An antibody Fv against a Nocardia ferredoxin

The binder covers a face of the ferredoxin built from short helices, a strand and their connecting loops. This surface is rich in glycine and proline, with exposed backbone for hydrogen bonding and a few larger hydrophobic side chains. Every structure and binding outcome here comes from computation, not from experiment.

Target: MEGRRFYVDRKSCMGTGLCFGTYPNSFEPVAPDQARVRRESAALSELEVAIRNCPTGAIREADSSRGK

Starting design: VH: EVQLVESGGGLVQPGGSLRLSCAASGFTIRNALIHWVRQAPGKGLEWVGWIWPSNGVTNYADSVKGRFTISADTSKNTAYLQMNSLRAEDTAVYYCARYAEGSPDSPHPILALAYWGQGTLVTVSS VL: DIQMTQSPSSLSASVGDRVTITCRASQDIRKLLAWYQQKPGKAPKLLIYSASRLASGVPSRFSGSGSGTDFTLTISSLQPEDFATYYCQQLFSAPLTFGQGTKVEIK

Predicted complex (target, then binder):
């Protein structure tokens, strides 16, 4: 997982709690309509599944090639 | 084994208050999302709200905002629904519920309320 | 808020019948739709998630279909234990609204 960064797009979060409700080791809410990736405990396999199955596209991987 | 058990329902007068409990076992609520869902007698299901117990973040339906407060005590592995300014239309069976846990090996995570308690009845009547 | 409208509100059927229940969302919810079964005095039981995925332990006579706004729950051959009330729920946007329910009764 080296150099790979994942985040939750605030604009796409709809207050359902699906990501942190389904994958509590990888996600947690910071507001009713916003979540963050729990980098201290997140599993790469959970993040990849969550990206593939996220209904709004809110869970994303940062473009590591950007500007480099 | 995951279990949720509601308690604290009863008869209360309009304008009164009541606190419901949702005791969890087989998992820690510290890292779980706990929902409250209610059902008026002979009627359908209505989502009330959820809490993330470790940091207290909540979300509520408009019908209960300002009157109901969801809280949790992680040391007791229990969530609570504080209901104030109760009205006749708040008469219902109240359930707590949880999403299914995801699996990193599953190609199709379960995106739905998979675990439910048995419910507790609240009756708001003169 | 997203409104979920089920039809019919109730139906009478015999064992062995094919039963179809519909759920319509007031806006596009993609496939974020669950179906639940509820018997009197019991909590709801999850049947279908993501519009068409069968929950663990649910008999294969249950199936779901749909995407966007129109969704269907089908019971291919009704059994005695299937007489219950069925609810859809959208999980696209809070508040996480349910349909009003469909009661399936013995004819």
């Amino acid at each position: 997982m080296e150099g790979r960064r994942f985040y939750v797009d605030r604009k796409s979060c709809m207050g359902t709690g699906l990501c942190f409700g389904t994958y509590p080791n990888s996600f947690e809410p910071v507001a009713p309509d916003q979540a963050r990736v729990r980098r201290e405990s997140a599993a790469l396999s959970e993040l990849e599944v969550a990206i593939r199955n996220c209904p709004t596209g809110a869970i994303r991987e940062a473009d590591s090639s950007r500007g480099k | 084994e995951v279990q949720l058990v509601e308690s604290g329902g009863g008869l209360v007068q309009p304008g009164g208050s009541l606190r419901l409990s949702c005791a969890a076992s087989g998992f820690t609520i510290r890292n779980a999302l706990i929902h409250w869902v209610r059902q008026a007698p002979g009627k359908g299901l209505e989502w009330v709200g959820w809490i993330w117990p470790s940091n207290g973040v909540t979300n509520y339906a408009d019908s209960v905002k300002g009157r109901f407060t969801i809280s949790a005590d992680t040391s007791k592995n229990t969530a609570y629904l504080q209901m104030n300014s109760l009205r006749a239309e708040d008469t219902a069976v109240y359930y707590c519920a949880r999403y299914a846990e995801g699996s990193p090996d599953s190609p199709h995570p379960i995106l739905a309320l998979a675990y439910w308690g048995q419910g507790t009845l609240v009756t708001v009547s003169s | 808020d997203i409104q979920m409208t089920q039809s019919p509100s109730s139906l009478s059927a015999s064992v062995g019948d094919r039963v179809t229940i519909t759920c319509r969302a007031s806006q596009d919810i993609r496939k974020l739709l669950a179906w639940y079964q509820q018997k009197p005095g019991k909590a709801p039981k999850l049947l279908i998630y993501s519009a068409s995925r069968l929950a663990s332990g649910v008999p294969s006579r249950f199936s779901g279909s749909g995407s966007g706004t129109d969704f269907t729950l089908t019971i291919s051959s009704l059994q005695p234990e299937d007489f219950a009330t069925y609810y859809c729920q959208q999980l696209f946007s809070a508040p996480l609204t349910f349909g009003q329910g469909t009661k399936v009764e013995i004819k």

Numbering runs sequentially along each chain. Binder residues are marked VH or VL, and unmarked ones belong to the target. Each mutant is compared with the parent, the best design so far.

The first mutant is VL L91V/S93T, in CDR-L3, where the leucine rests on L18 and the serine on M14. It ranks lower and cannot be placed reliably on the target. Both swaps add branching next to the backbone, which may suit this loop poorly, and valine also has less reach.

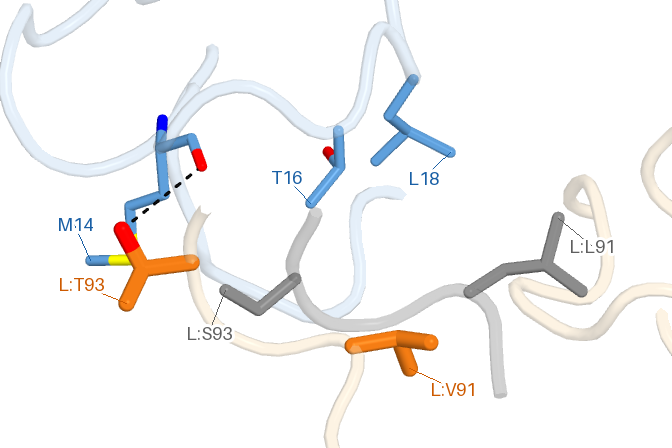
VL L91V/S93T near M14, T16 and L18, with old side chains gray, new ones orange and target residues blue. Each close-up shows one of several predicted models, with close polar atoms joined by dashes; the text counts only contacts that most of the models share.

Next comes VH L33H/S103V. VH L33, in CDR-H1, covers G17, F20 and G21, while VH S103 only grazes Y23. The pair is predicted to weaken binding, and the pose becomes uncertain. A polar ring may be a poor cover for two glycines and a phenylalanine, though the valine could also contribute.

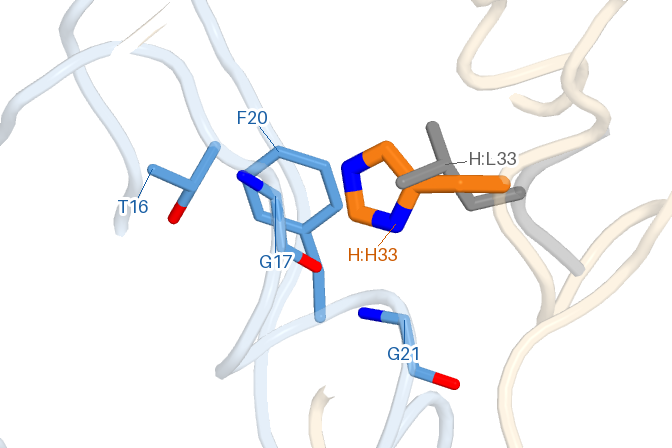
VH L33H, overlaid on the parent's pose, near G17, F20 and G21.

VH W50L is paired with VL R30M. The tryptophan hydrogen-bonds to the G15 backbone and lies against F20 and P32; the arginine touches P55 and bonds to its backbone. The modelled interface deteriorates, with no dependable pose. Neither new side chain can donate a hydrogen bond, a plausible cause.

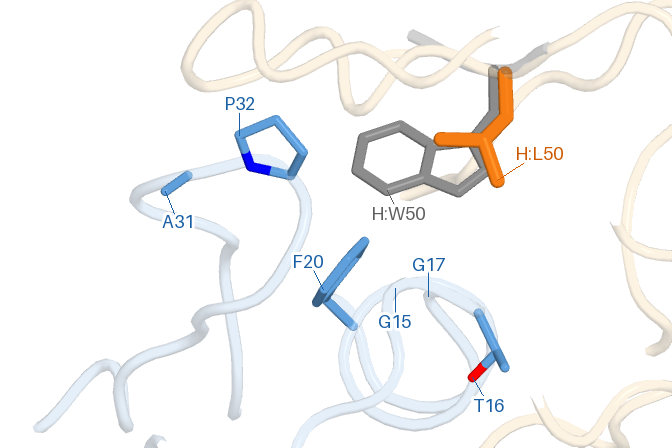
VH W50L, overlaid on the parent's pose, near G15, F20 and P32.

VH S103Y with VL R30I changes the serine at the edge of Y23 and the arginine bonded to P55. This mutant ranks lower, and its placement is unclear. Isoleucine, like methionine, cannot supply the arginine's hydrogen bond, but the bulky tyrosine may matter too.

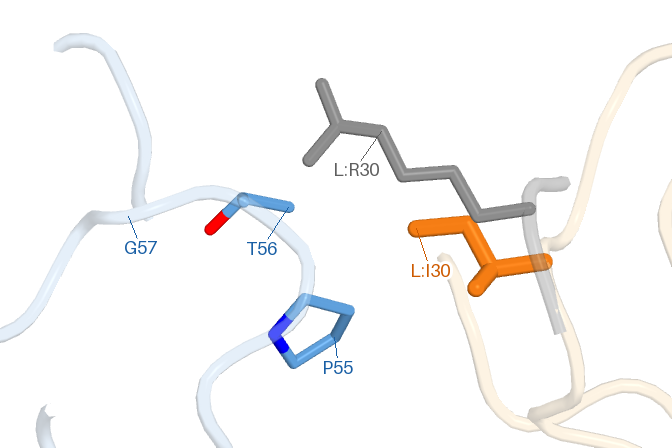
VL R30I near P55, T56 and G57.

In VH N55S/Y99F, the asparagine being replaced bonds to the P29 backbone. The tyrosine bonds to the T16 backbone and contacts G17, L18 and G21. The swaps are predicted to destabilize the complex, and no trustworthy pose emerges. Phenylalanine lacks the hydroxyl and serine is shorter than asparagine, so both bonds may be lost.

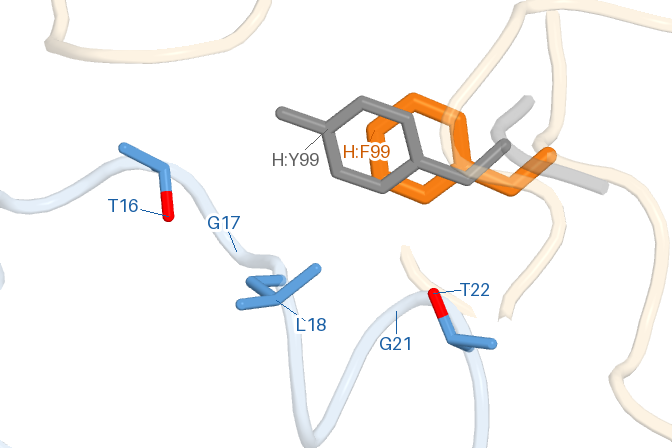
VH Y99F near T16, G17, L18 and G21.

VH E101Q/L111F alters CDR-H3, where the glutamate just brushes T22 and the leucine touches L18. The mutant ranks far higher and becomes the parent. VH Q101 lies against P24, and VH F111 spans L18, T22, N53 and P55. The larger ring probably fills spare room between target helices, although removing the glutamate's charge may also help.

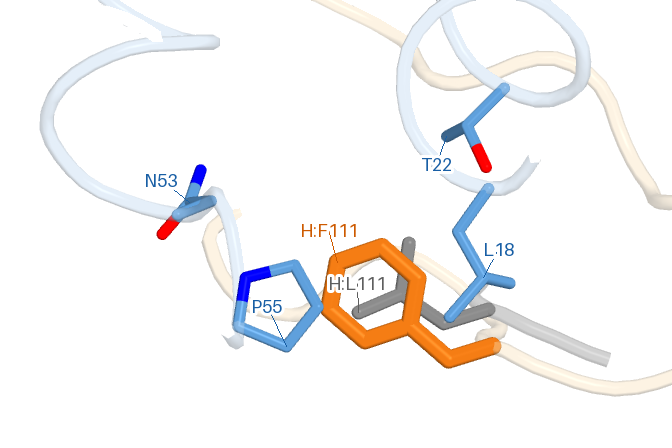
VH L111F near L18, T22, N53 and P55.

VH P109A replaces a CDR-H3 proline that sits against Y23 and N53. The rank is about the same, so the parent stays. Alanine touches T22 and Y23, while VH P107 gains contact with V49 and a backbone hydrogen bond to Y23. The loop seems to trade one set of contacts for a comparable one.

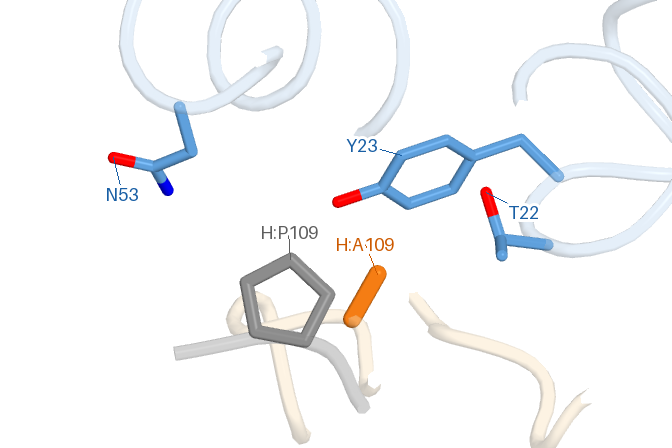
VH P109A near T22, Y23 and N53.

VH G102Q comes with VL L32Y. The glycine makes a backbone-to-backbone hydrogen bond with T22, and the leucine leans on P55. Binding is predicted to weaken sharply, with no reliable pose. Both swaps add bulk at close contacts, and glutamine may not adopt the backbone shape that glycine allows.

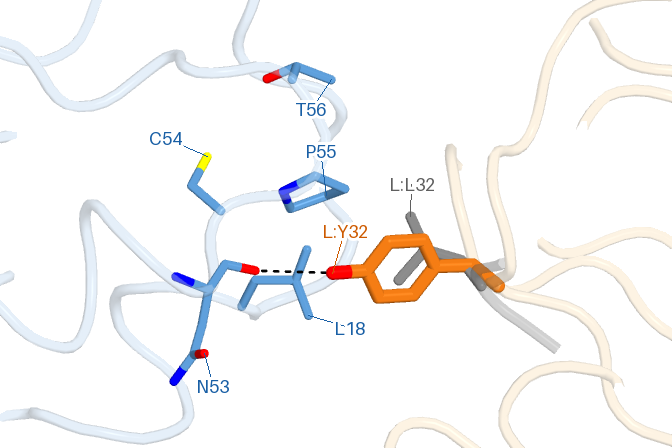
VL L32Y near L18, N53, P55 and T56.

VH L33D/Q101R puts charges in place of the leucine over G17, F20 and G21 and the glutamine beside P24. It ranks far lower, and the pose is unresolved. Burying aspartate against a nonpolar patch is probably costly, though the arginine's effect cannot be separated out.

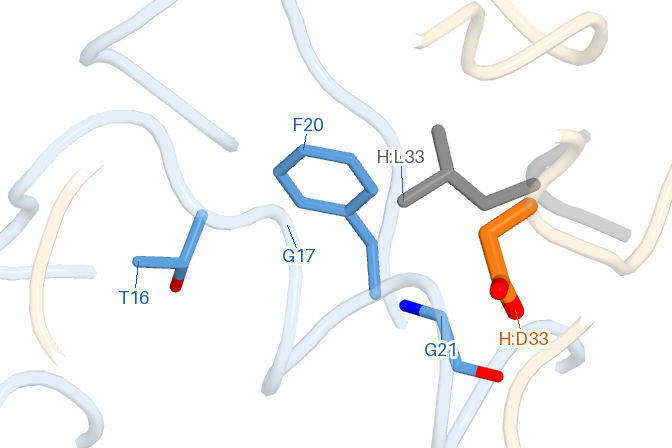
VH L33D, overlaid on the parent's pose, near G17, F20 and G21.

VH V57I enlarges a CDR-H2 residue lying along P29, V30, A31 and P32. Predicted binding is essentially unchanged, and the swap is not kept. Isoleucine touches the same residues, suggesting that its extra carbon finds little to fill. Elsewhere, VH N31 loses its hydrogen bond to R38.

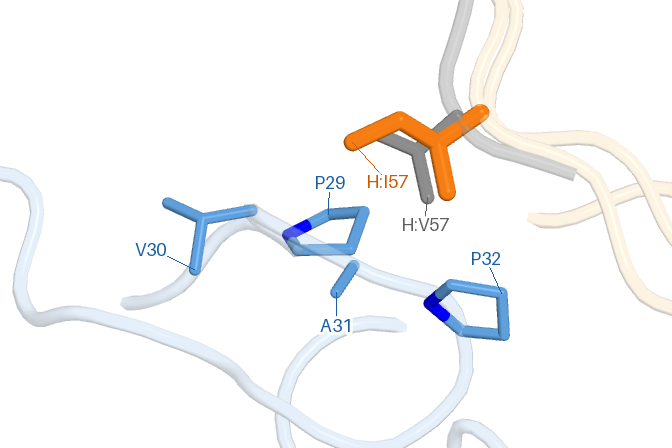
VH V57I near P29, V30, A31 and P32.

VH L33N/N59L changes the leucine over the glycine patch and an asparagine that bonds to the G15 backbone and touches P32. The modelled interface deteriorates badly, leaving no credible pose. The pair likely mismatches both sites, putting an amide on a nonpolar surface and a hydrocarbon beside a backbone polar group.

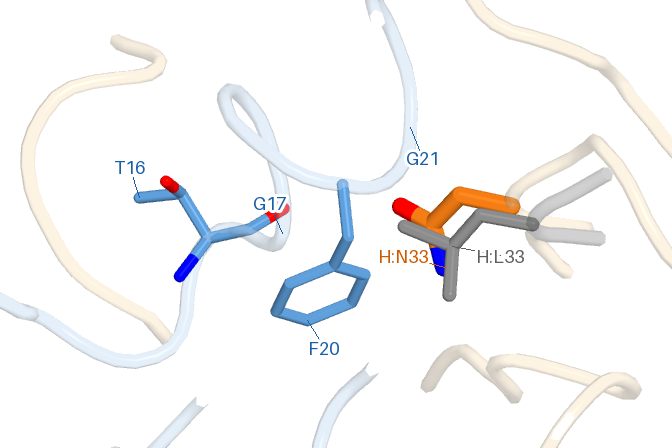
VH L33N, overlaid on the parent's pose, near G17, F20 and G21.

VL K31Y/L32A lies in CDR-L1, where the lysine has no consistent target contact and the leucine touches P55. The pair is predicted to stabilize the complex and is carried forward. Both new residues contact P55, and the tyrosine bonds to the N53 backbone. VL F92 also reaches P55, VH P109 touches V49 and VH P104 gains a backbone bond to S45, while the VH N31 bond to R38 disappears. The small alanine may make room for the ring next door, but neither swap is tested alone.

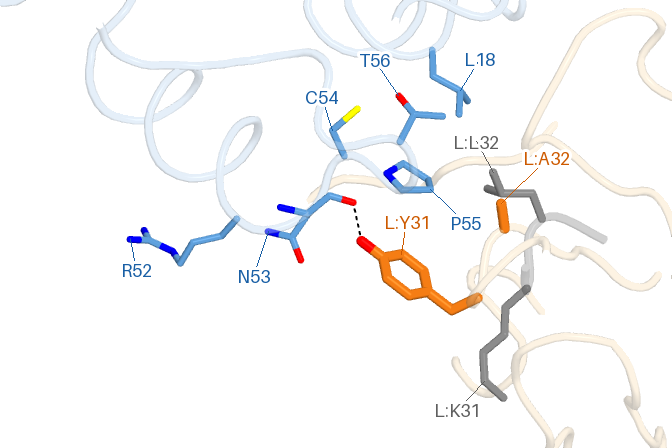
VL K31Y/L32A near N53, C54 and P55.

VH L33F/P104Q replaces the leucine on G17, F20 and G21, along with a proline that contacts A43 and E46 and bonds through its backbone to S45. The mutant ranks far lower. Phenylalanine keeps the leucine's contacts and adds P29, but glutamine makes no lasting contact. VH W50 and VH W52 both lose F20, and VL Y31 loses its bond to N53. Despite some gains elsewhere, including the bond to R38, the ring may crowd out the tryptophans while the loss of proline loosens CDR-H3.

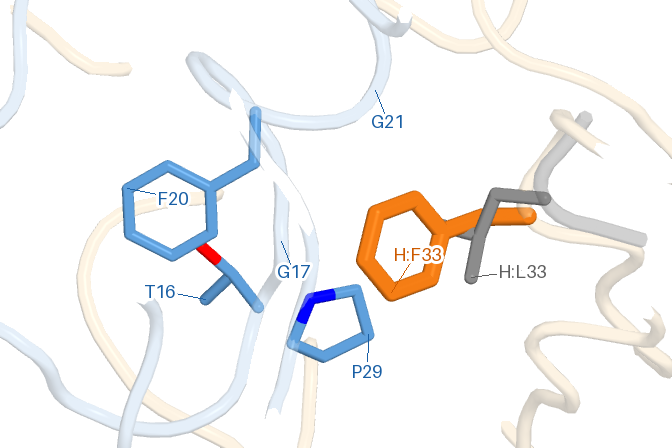
VH L33F near G17, F20, G21 and P29.

VH L33N on its own changes only the side chain covering G17, F20 and G21. It is predicted to weaken binding greatly, and the pose is again uncertain. Here a single swap accounts for the loss. Since asparagine is close to leucine in size, polarity is the likely problem, which also fits the histidine and aspartate mutants.

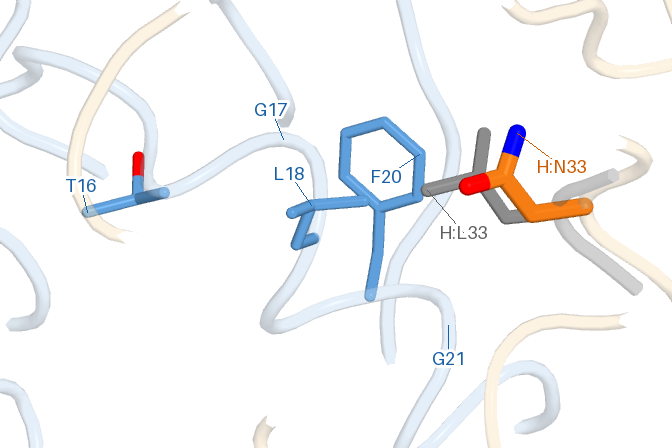
VH L33N near G17, L18, F20 and G21.

VH N55A/Y99R revisits the residues bonded to the P29 and T16 backbones, the tyrosine also covering G17, L18 and G21. It ranks much lower, with no convincing placement. Alanine cannot make the side-chain bond, and arginine brings charge to a largely nonpolar site. As in the earlier pairing, either position could be responsible.

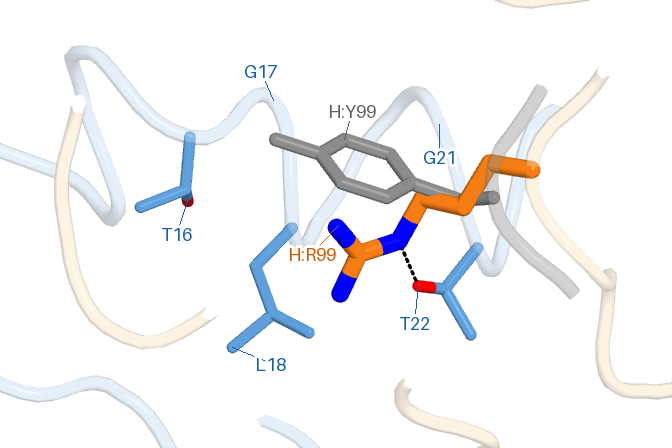
VH Y99R near T16, G17, L18 and G21.

VH P109A is now made in the parent carrying VL K31Y/L32A, where the proline contacts Y23, V49 and N53. The modelled interface improves, and the swap is kept. Alanine again touches T22 and Y23. VH Y99 and VH Q101 gain T22, and VH S103 forms a backbone bond to E46, while VL Y31 loses its bond to N53 and VL F92 leaves P55. Alanine may let CDR-H3 settle closer around T22, though the contacts do not fully explain why it helps only in this parent.

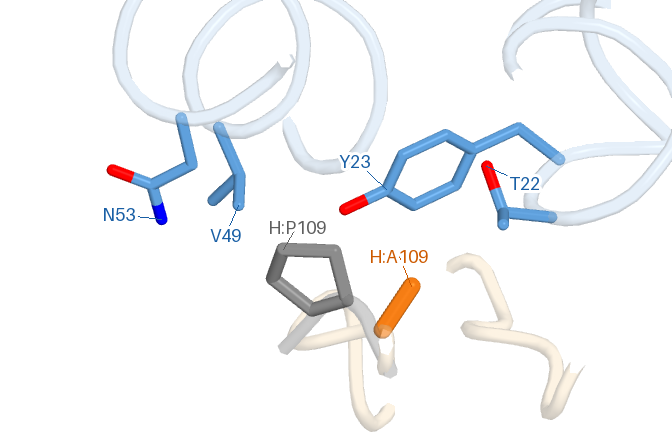
VH P109A near T22, Y23, V49 and N53.

The best design carries VH E101Q/P109A/L111F and VL K31Y/L32A. It ranks far higher than the start, and its interface is predicted with confidence.

Final design: VH: EVQLVESGGGLVQPGGSLRLSCAASGFTIRNALIHWVRQAPGKGLEWVGWIWPSNGVTNYADSVKGRFTISADTSKNTAYLQMNSLRAEDTAVYYCARYAQGSPDSPHAIFALAYWGQGTLVTVSS VL: DIQMTQSPSSLSASVGDRVTITCRASQDIRYALAWYQQKPGKAPKLLIYSASRLASGVPSRFSGSGSGTDFTLTISSLQPEDFATYYCQQLFSAPLTFGQGTKVEIK

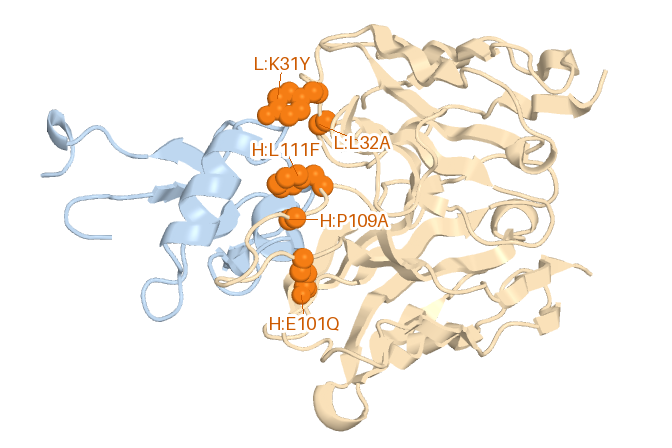
The final complex, with the target pale blue, the binder pale orange and side chains that differ from the start as orange spheres.

Against this target, the predictions favor close nonpolar packing surrounded by hydrogen bonds to the target's backbone. The clearest requirement is at VH 33, where G17, F20 and G21 call for a medium-sized hydrophobic side chain such as leucine, with VH W50 and VH W52 alongside on F20. The favored designs pair an aromatic ring at VH 111, between L18, T22 and P55, with neutral glutamine at VH 101. They also set tyrosine at VL 31 and a small residue at VL 32 against P55. Alanine suits VH 109 once that VL pair is present, and VH 57 accepts valine or isoleucine.

The predictions also favor keeping the backbone hydrogen bonds made by VH W50, VH N55, VH N59, VH Y99, VH G102, VH P104 and VL R30, although each is changed only alongside another swap. Above all, they argue against a polar side chain at VH 33. More tentatively, they discourage charge at that position and extra bulk at VH 33, VH 102 and VL 32.